User: The target is a nucleotidyltransferase domain-containing protein from Desulfurococcaceae.

Target sequence: MEKLELLKRWREFSLIVAKAAKEILRDSLKAVYVVGSIAEGKATVYSDIDIAIVVNSIELKNIDVAIDIKLKAEELGLPINTPLDIKIITEDEFRKYLGKIYRKAIEIQIDGKQQLSEHL

Starting nanobody, numbered sequentially along the chain: QVQLVESGGGLVQPGGSLRLSCAASGSIFGSSSMGWYRQAPGKQRELVAHIYRIGTTDYADSVKGRFTISRDNAKNTVYLQMNSLKPEDTAVYYCNERRALASGGSANFNGTYTSWGQGTQVTVSS

Co-folded model of the target and the binder:
């Protein structure tokens, strides 16, 4: 699948990643956001799907959490070559970043197929 | 290069127990997710159990409460404890290892490698 075709489907893929994050982190997951150029409406063929995974504990800020989420997302149907960038952050960090390096953020809601929502 | 060697399969009566082992060799066991899959004759390979790097486990509904996946990082080994075995558990059981490639300081992923063991036969027969 060509990178541009993958980027066009960013909403679908970010939902898969959010579901994976919920299954890996359970109650430790606070929120999932798409950030960066996609959220700002400035994506190019060189862009990644930038996802911020907001967690309730600083101990969960590690590469192993991001790896587990990516691998679980692939089990749920994410193409293995999806141009994906996962960052694990705390709620305090997200608030600090919003309006600065995260100029826009699109929250991905997980509540079944019929309750998807996006805002900001 | 990761090599996966399964052991512990065999013939067992219904209600019996078996413990499968999968020894991983190579440089990356602690940085990967491990799973057990099974394939019965004429069926597609299906997930049985999975253990993620941070310790989260998943089980197929058909084995919940009967099977337990665990890992021993000191031995580079993942285990599947199978209790209360039933004839429908008869299959070849495969160990699976998946690694995500990351670049840079954040989890900017470039792909995934998947490795499979050769399989071990489990037969549950009265």
């Amino acid at each position: 699948m060509e990178k541009l075709e993958l980027l066009k489907r960013w909403r679908e893929f970010s939902l898969i990643v959010a579901k994976a994050a919920k299954e890996i982190l359970r109650d430790s997951l606070k929120a999932v956001y798409v950030v960066g150029s996609i959220a700002e409406g400035k994506a190019t063929v060189y862009s990644d799907i930038d996802i911020a995974i907001v967690v309730n504990s600083i101990e969960l800020k590690n590469i192993d959490v991001a790896i587990d989420i990516k691998l679980k997302a692939e089990e749920l149907g994410l193409p293995i070559n999806t141009p994906l960038d996962i960052k694990i952050i705390t709620e305090d960090e997200f608030r600090k970043y919003l309006g600065k390096i995260y100029r826009k953020a699109i929250e991905i809601q997980i509540d079944g197929k019929q309750q998807l929502s996006e805002h900001l | 290069q990761v090599q996966l060697v399964e052991s512990g399969g065999g013939l067992v009566q219904p209600g019996g127990s078996l413990r499968l082992s999968c020894a991983a060799s190579g440089s990356i066991f602690g940085s990967s997710s491990m799973g057990w899959y099974r394939q019965a004759p004429g069926k597609q390979r299906e997930l049985v159990a999975h253990i993620y790097r941070i310790g989260t486990t998943d089980y197929a509904d058909s084995v919940k409460g009967r099977f337990t996946i665990s890992r021993d990082n000191a031995k580079n080994t993942v285990y599947l404890q199978m209790n209360s075995l039933k004839p429908e558990d008869t299959a070849v059981y495969y160990c699976n290892e998946r690694r995500a490639l990351a670049s840079g300081g954040s989890a900017n992923f470039n792909g995934t490698y998947t490795s499979w063991g050769q399989g071990t036969q489990v037969t549950v027969s009265s």

Model: All structures and outcomes here are computed predictions, with no binding measurements behind them.

User: What happens with isoleucine in place of the binder's Thr56 and threonine in place of Ser106?

Model: This variant ranks worse than the start, which remains the incumbent. In CDR2, Ile56 still rests against target Ile24 but lacks the hydroxyl that hydrogen-bonded to its backbone. In CDR3, Thr106 loses serine's hydrogen bond to target Asp85. Binder His50 and Tyr52 also lose theirs to target Glu75. Either edit could be responsible.

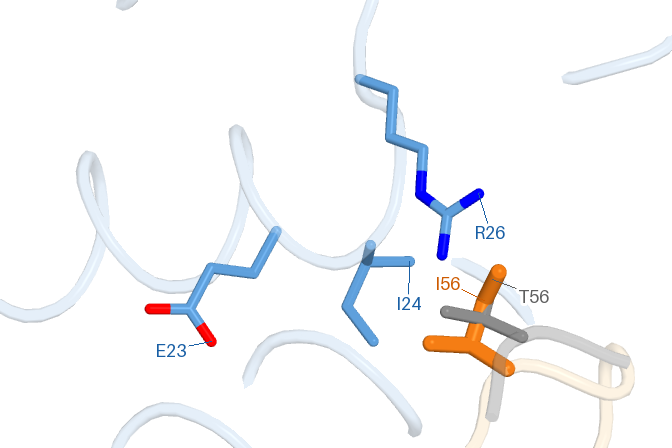
Isoleucine in place of Thr56 near target Glu23, Ile24 and Arg26, with the old side chain gray, the new one orange and target residues blue. Only one of the repeated predictions is pictured each time, with dashes for its possible hydrogen bonds; the text follows the consensus of the predictions, so the two can differ.

User: And aspartate in place of Ile54?

Model: That is a far poorer predicted binder. This CDR2 isoleucine nestles against target Ile24, Asp64, Val65 and Asp68. The variant has no reliable pose, plausibly because it trades hydrophobic contact for a negative charge beside acidic residues.

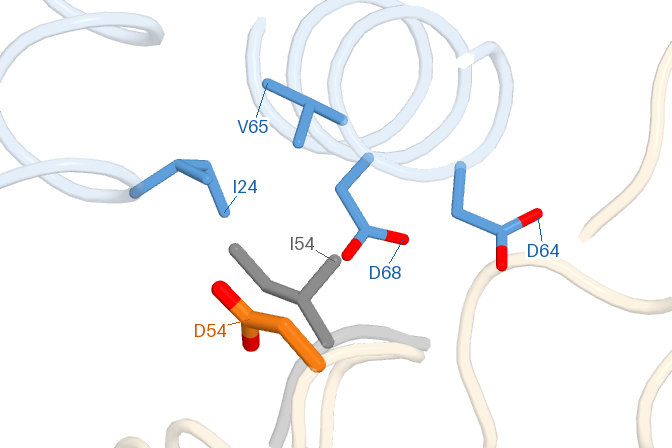
Aspartate in place of Ile54, overlaid on the incumbent's pose, with target Ile24, Asp64, Val65 and Asp68.

User: How about glycine in place of Ala100?

Model: It ranks worse. The CDR3 alanine sits against target Leu71, which glycine only grazes. Binder Ala107 and Phe109 also lose their packing against target Ile86, and binder Asn108 its hydrogen bond to target Asp48, suggesting that alanine helps steady the loop.

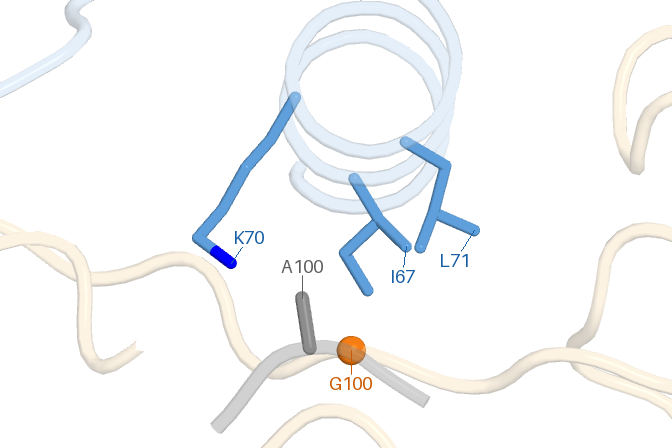
Glycine in place of Ala100, beside target Ile67, Lys70 and Leu71.

User: Leucine in place of Asp58, with lysine in place of Arg98?

Model: The pair ranks worse. In the incumbent, CDR2's Asp58 forms a salt bridge with target Lys72, despite nearby acidic residues. CDR3's Arg98 lies against target Leu71, hydrogen-bonds to its backbone and pairs with target Glu75. Leucine has no charge and lysine offers less hydrogen bonding, but the variant cannot be placed confidently, so the cause is uncertain.

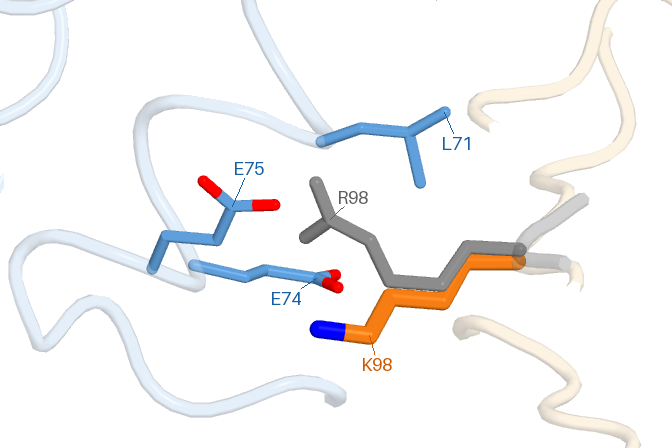
Lysine in place of Arg98, with target Leu71, Glu74 and Glu75.

User: What about histidine in place of Ser106 and glutamate in place of Thr112?

Model: These CDR3 edits give a poorer predicted binder. His106 loses the hydrogen bond to target Asp85. Thr112 hydrogen-bonds to both Lys70 and Glu74 of the target, whereas glutamate pairs with the first but puts like charge near the second. A neutral hydroxyl may suit that mixed spot better, though neither edit is isolated.

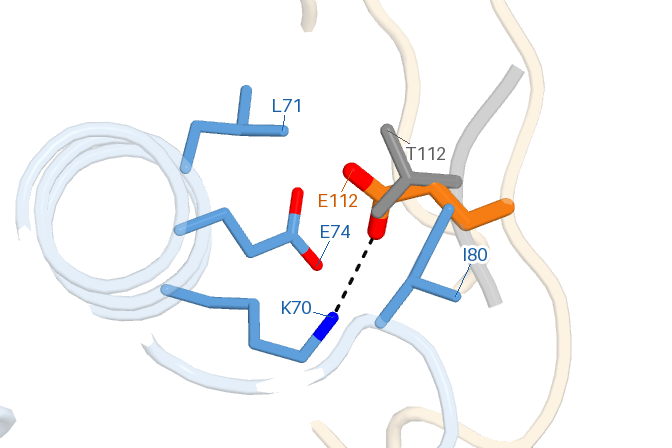
Glutamate in place of Thr112, among target Lys70, Leu71, Glu74 and Ile80.

User: And serine in place of Arg53, plus valine in place of Thr112?

Model: This ranks worse too. In CDR2, Ser53 gains a side-chain hydrogen bond to target Asp68 but gives up arginine's packing and salt bridge with target Asp64. Val112 touches target Leu71 and Glu74 without threonine's hydrogen bonds. Either loss may matter.

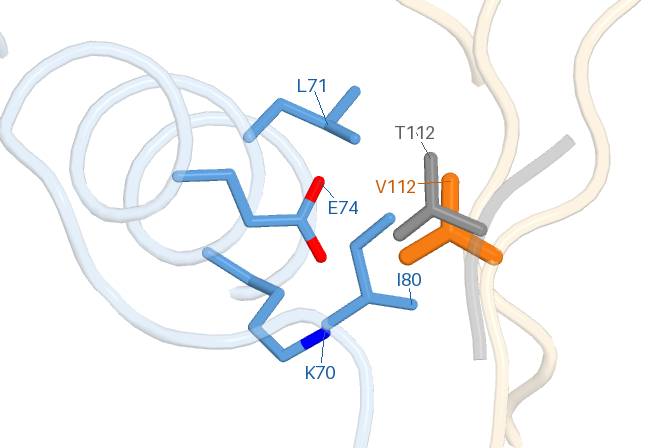
Valine in place of Thr112, among target Lys70, Leu71, Glu74 and Ile80.

User: What comes of valine in place of Thr56 and threonine in place of Gly105?

Model: The ranking is about level, so the incumbent stays. Val56 keeps contact with target Ile24 but loses the bond to its backbone, hinting that this bond is dispensable. Position 105 in CDR3 has no lasting target contact either way.

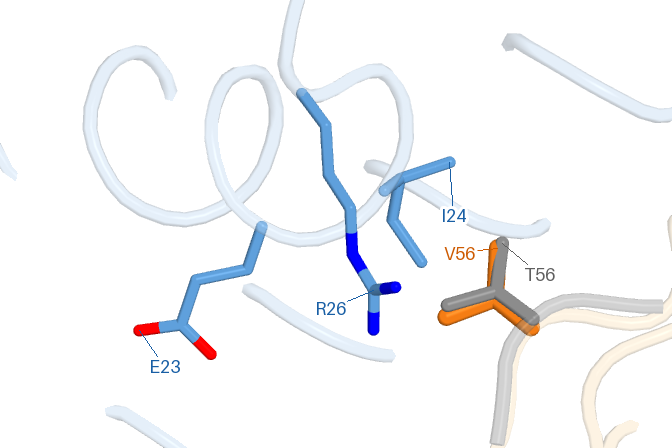
Valine in place of Thr56, near target Glu23, Ile24 and Arg26.

User: How does isoleucine in place of Arg53 fare?

Model: It ranks better and becomes the incumbent. The salt bridge to target Asp64 goes, but Ile53 lies across the target helix at Asp64, Ile67 and Asp68, keeping its backbone hydrogen bond to Asp68. The backbone of binder Thr57 also gains a bond to target Arg26. Broader packing appears to outweigh the lost charge pair.

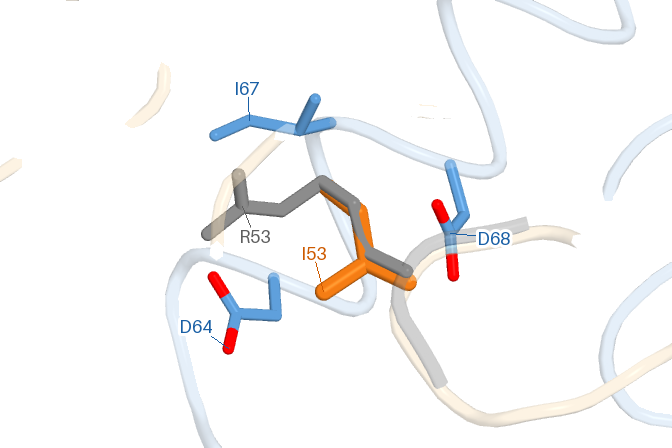
Isoleucine in place of Arg53, with target Asp64, Ile67 and Asp68.

User: Valine in place of Ser33, with arginine in place of Asn108?

Model: This is a better predicted binder, and both edits carry forward. CDR1's Ser33 only brushes target Leu71 in the incumbent, while valine packs against it. In CDR3, Arg108 turns a hydrogen bond with target Asp48 into a salt bridge with added packing. Both changes look complementary, but their shares cannot be separated.

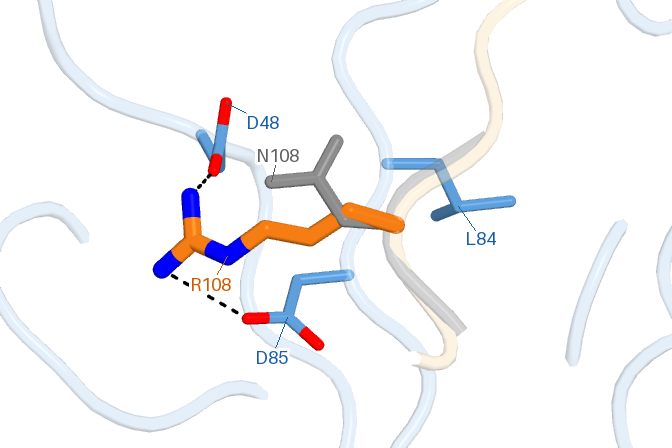
Arginine in place of Asn108, near target Asp48, Leu84 and Asp85.

User: What about threonine in place of Ile28?

Model: It ranks about the same and is not kept. Neither side chain at this CDR1 position makes steady contact with the target.

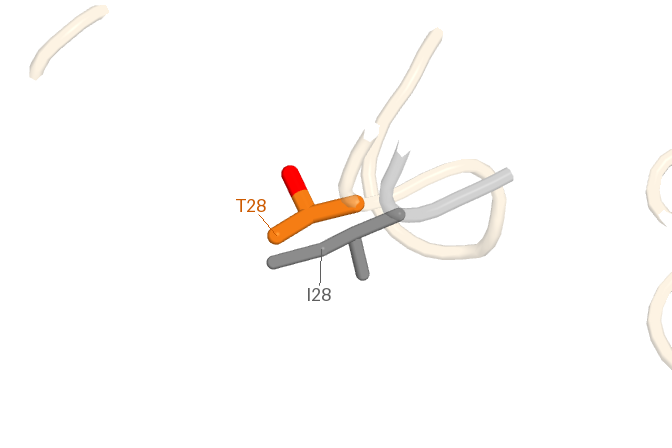
Threonine in place of Ile28, with no target residue close enough to draw.

User: And arginine in place of Ser106, plus glycine in place of Ala107?

Model: The variant ranks better and takes over as incumbent. By now Ser106 merely skims target Ile63, and arginine finds no steady partner. Gly107 keeps the backbone-to-backbone hydrogen bond with target Ile86 but loses alanine's packing there. These contacts do not explain the gain.

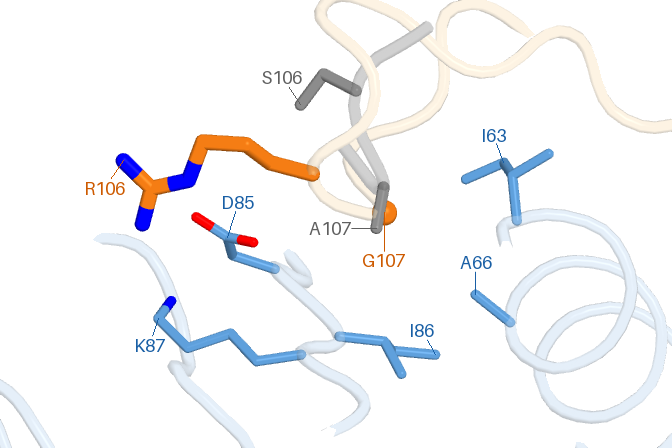
Arginine in place of Ser106 and glycine in place of Ala107, near target Ile63, Asp85, Ile86 and Lys87.

User: How about aspartate in place of Tyr52 and serine in place of Arg98?

Model: Together they rank far worse, and no dependable pose emerges. CDR2's Tyr52 lies against target Ile24, Asp68 and Lys72 and, like Arg98, bonds to target Glu75. The short replacements probably cannot span those contacts, and they make the binder more negative opposite acidic residues.

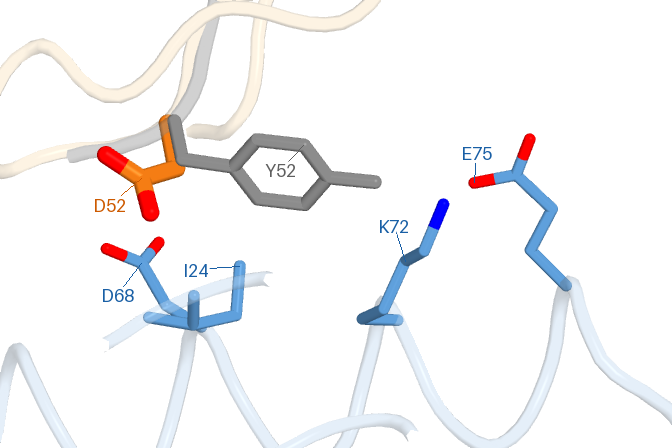
Aspartate in place of Tyr52, overlaid on the incumbent's pose, with target Ile24, Asp68, Lys72 and Glu75.

User: Lysine in place of Tyr52, with phenylalanine in place of Asp58?

Model: Again the result is a far poorer predicted binder, with its placement unresolved. The edits remove both the tyrosine ring against target Lys72 and the acid that pairs with it, while possibly bringing a like charge close. Which matters more is unknown.

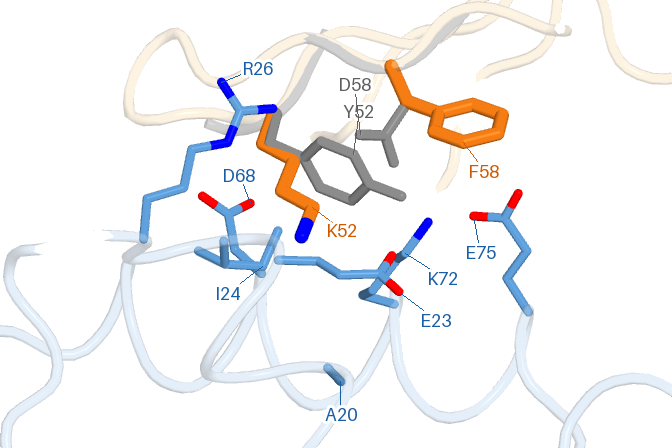
Lysine in place of Tyr52 and phenylalanine in place of Asp58, overlaid on the incumbent's pose, with target Glu23, Ile24, Asp68, Lys72 and Glu75.

User: What happens with tyrosine in place of Ile54 and lysine in place of Arg98?

Model: That ranks worse. Tyr54 keeps contact with target Val65 and reaches Leu60, but leaves Ile24 and Asp64. Lys98 retains the salt bridge to target Glu75 while losing the packing and hydrogen bond with Leu71. Charge alone may not replace arginine, although the bulkier tyrosine could equally be at fault.

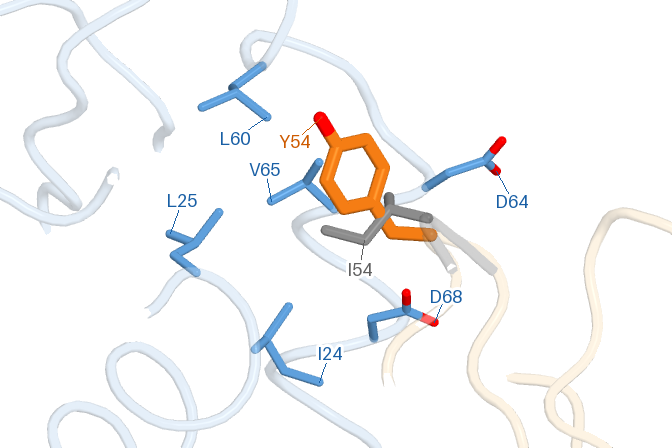
Tyrosine in place of Ile54, with target Ile24, Leu60, Asp64, Val65 and Asp68.

User: And phenylalanine in place of Ala100?

Model: It ranks far worse. The ring reaches target Ile67 as well as Leu71, but binder Gly107 loses its backbone bond to target Ile86, and binder Thr112 its packing against target Glu74. The bulk probably displaces CDR3. Since glycine also ranks worse, alanine seems about the size this spot accepts.

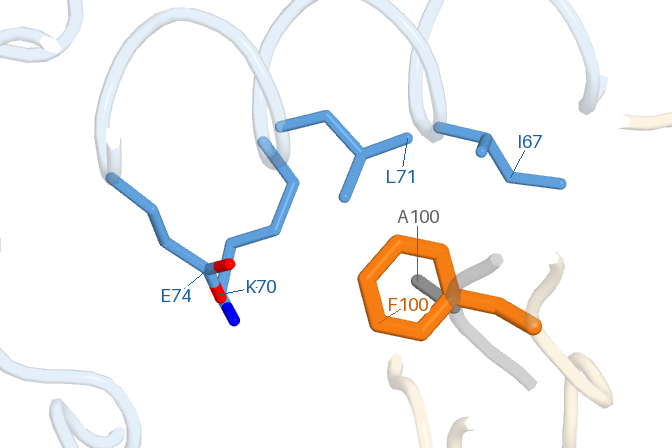
Phenylalanine in place of Ala100, beside target Ile67, Lys70, Leu71 and Glu74.

User: Which design is best overall, and what does this target want?

Model: The incumbent carrying Val33, Ile53, Arg106, Gly107 and Arg108 ranks far better than the start and has a confidently predicted interface.

Its sequence: QVQLVESGGGLVQPGGSLRLSCAASGSIFGSSVMGWYRQAPGKQRELVAHIYIIGTTDYADSVKGRFTISRDNAKNTVYLQMNSLKPEDTAVYYCNERRALASGGRGRFNGTYTSWGQGTQVTVSS

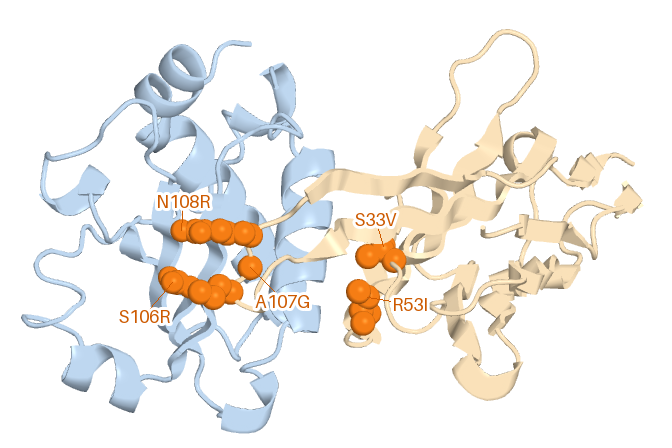
The whole final complex, with the target pale blue, the binder pale orange and side chains that differ from the start as orange spheres.

The predictions favor covering the target helix from Ile63 to Glu75 with closely fitting side chains. In the binder's CDR2, that means isoleucines at 53 and 54 and tyrosine at 52, with His50 bonding to target Glu75 and Asp58 pairing with target Lys72. Around target Leu71, they favor the binder's small hydrophobic Val33 and Ala100, alongside Arg98, which combines packing, hydrogen bonding and charge.

Further along CDR3, the favored design has a backbone bond from 107 to the target strand at Ile86, arginine at 108 facing target Asp48, phenylalanine at 109 between helix and strand, and a hydroxyl at 112 for target Lys70 and Glu74. Only the preferences at 53, 54 and 100 rest on single edits; the others come from paired edits or contacts alone.

The predictions disfavor an acid at binder position 54, either glycine or a large ring at 100 and, less certainly, replacing Tyr52, Asp58, Arg98 or Thr112.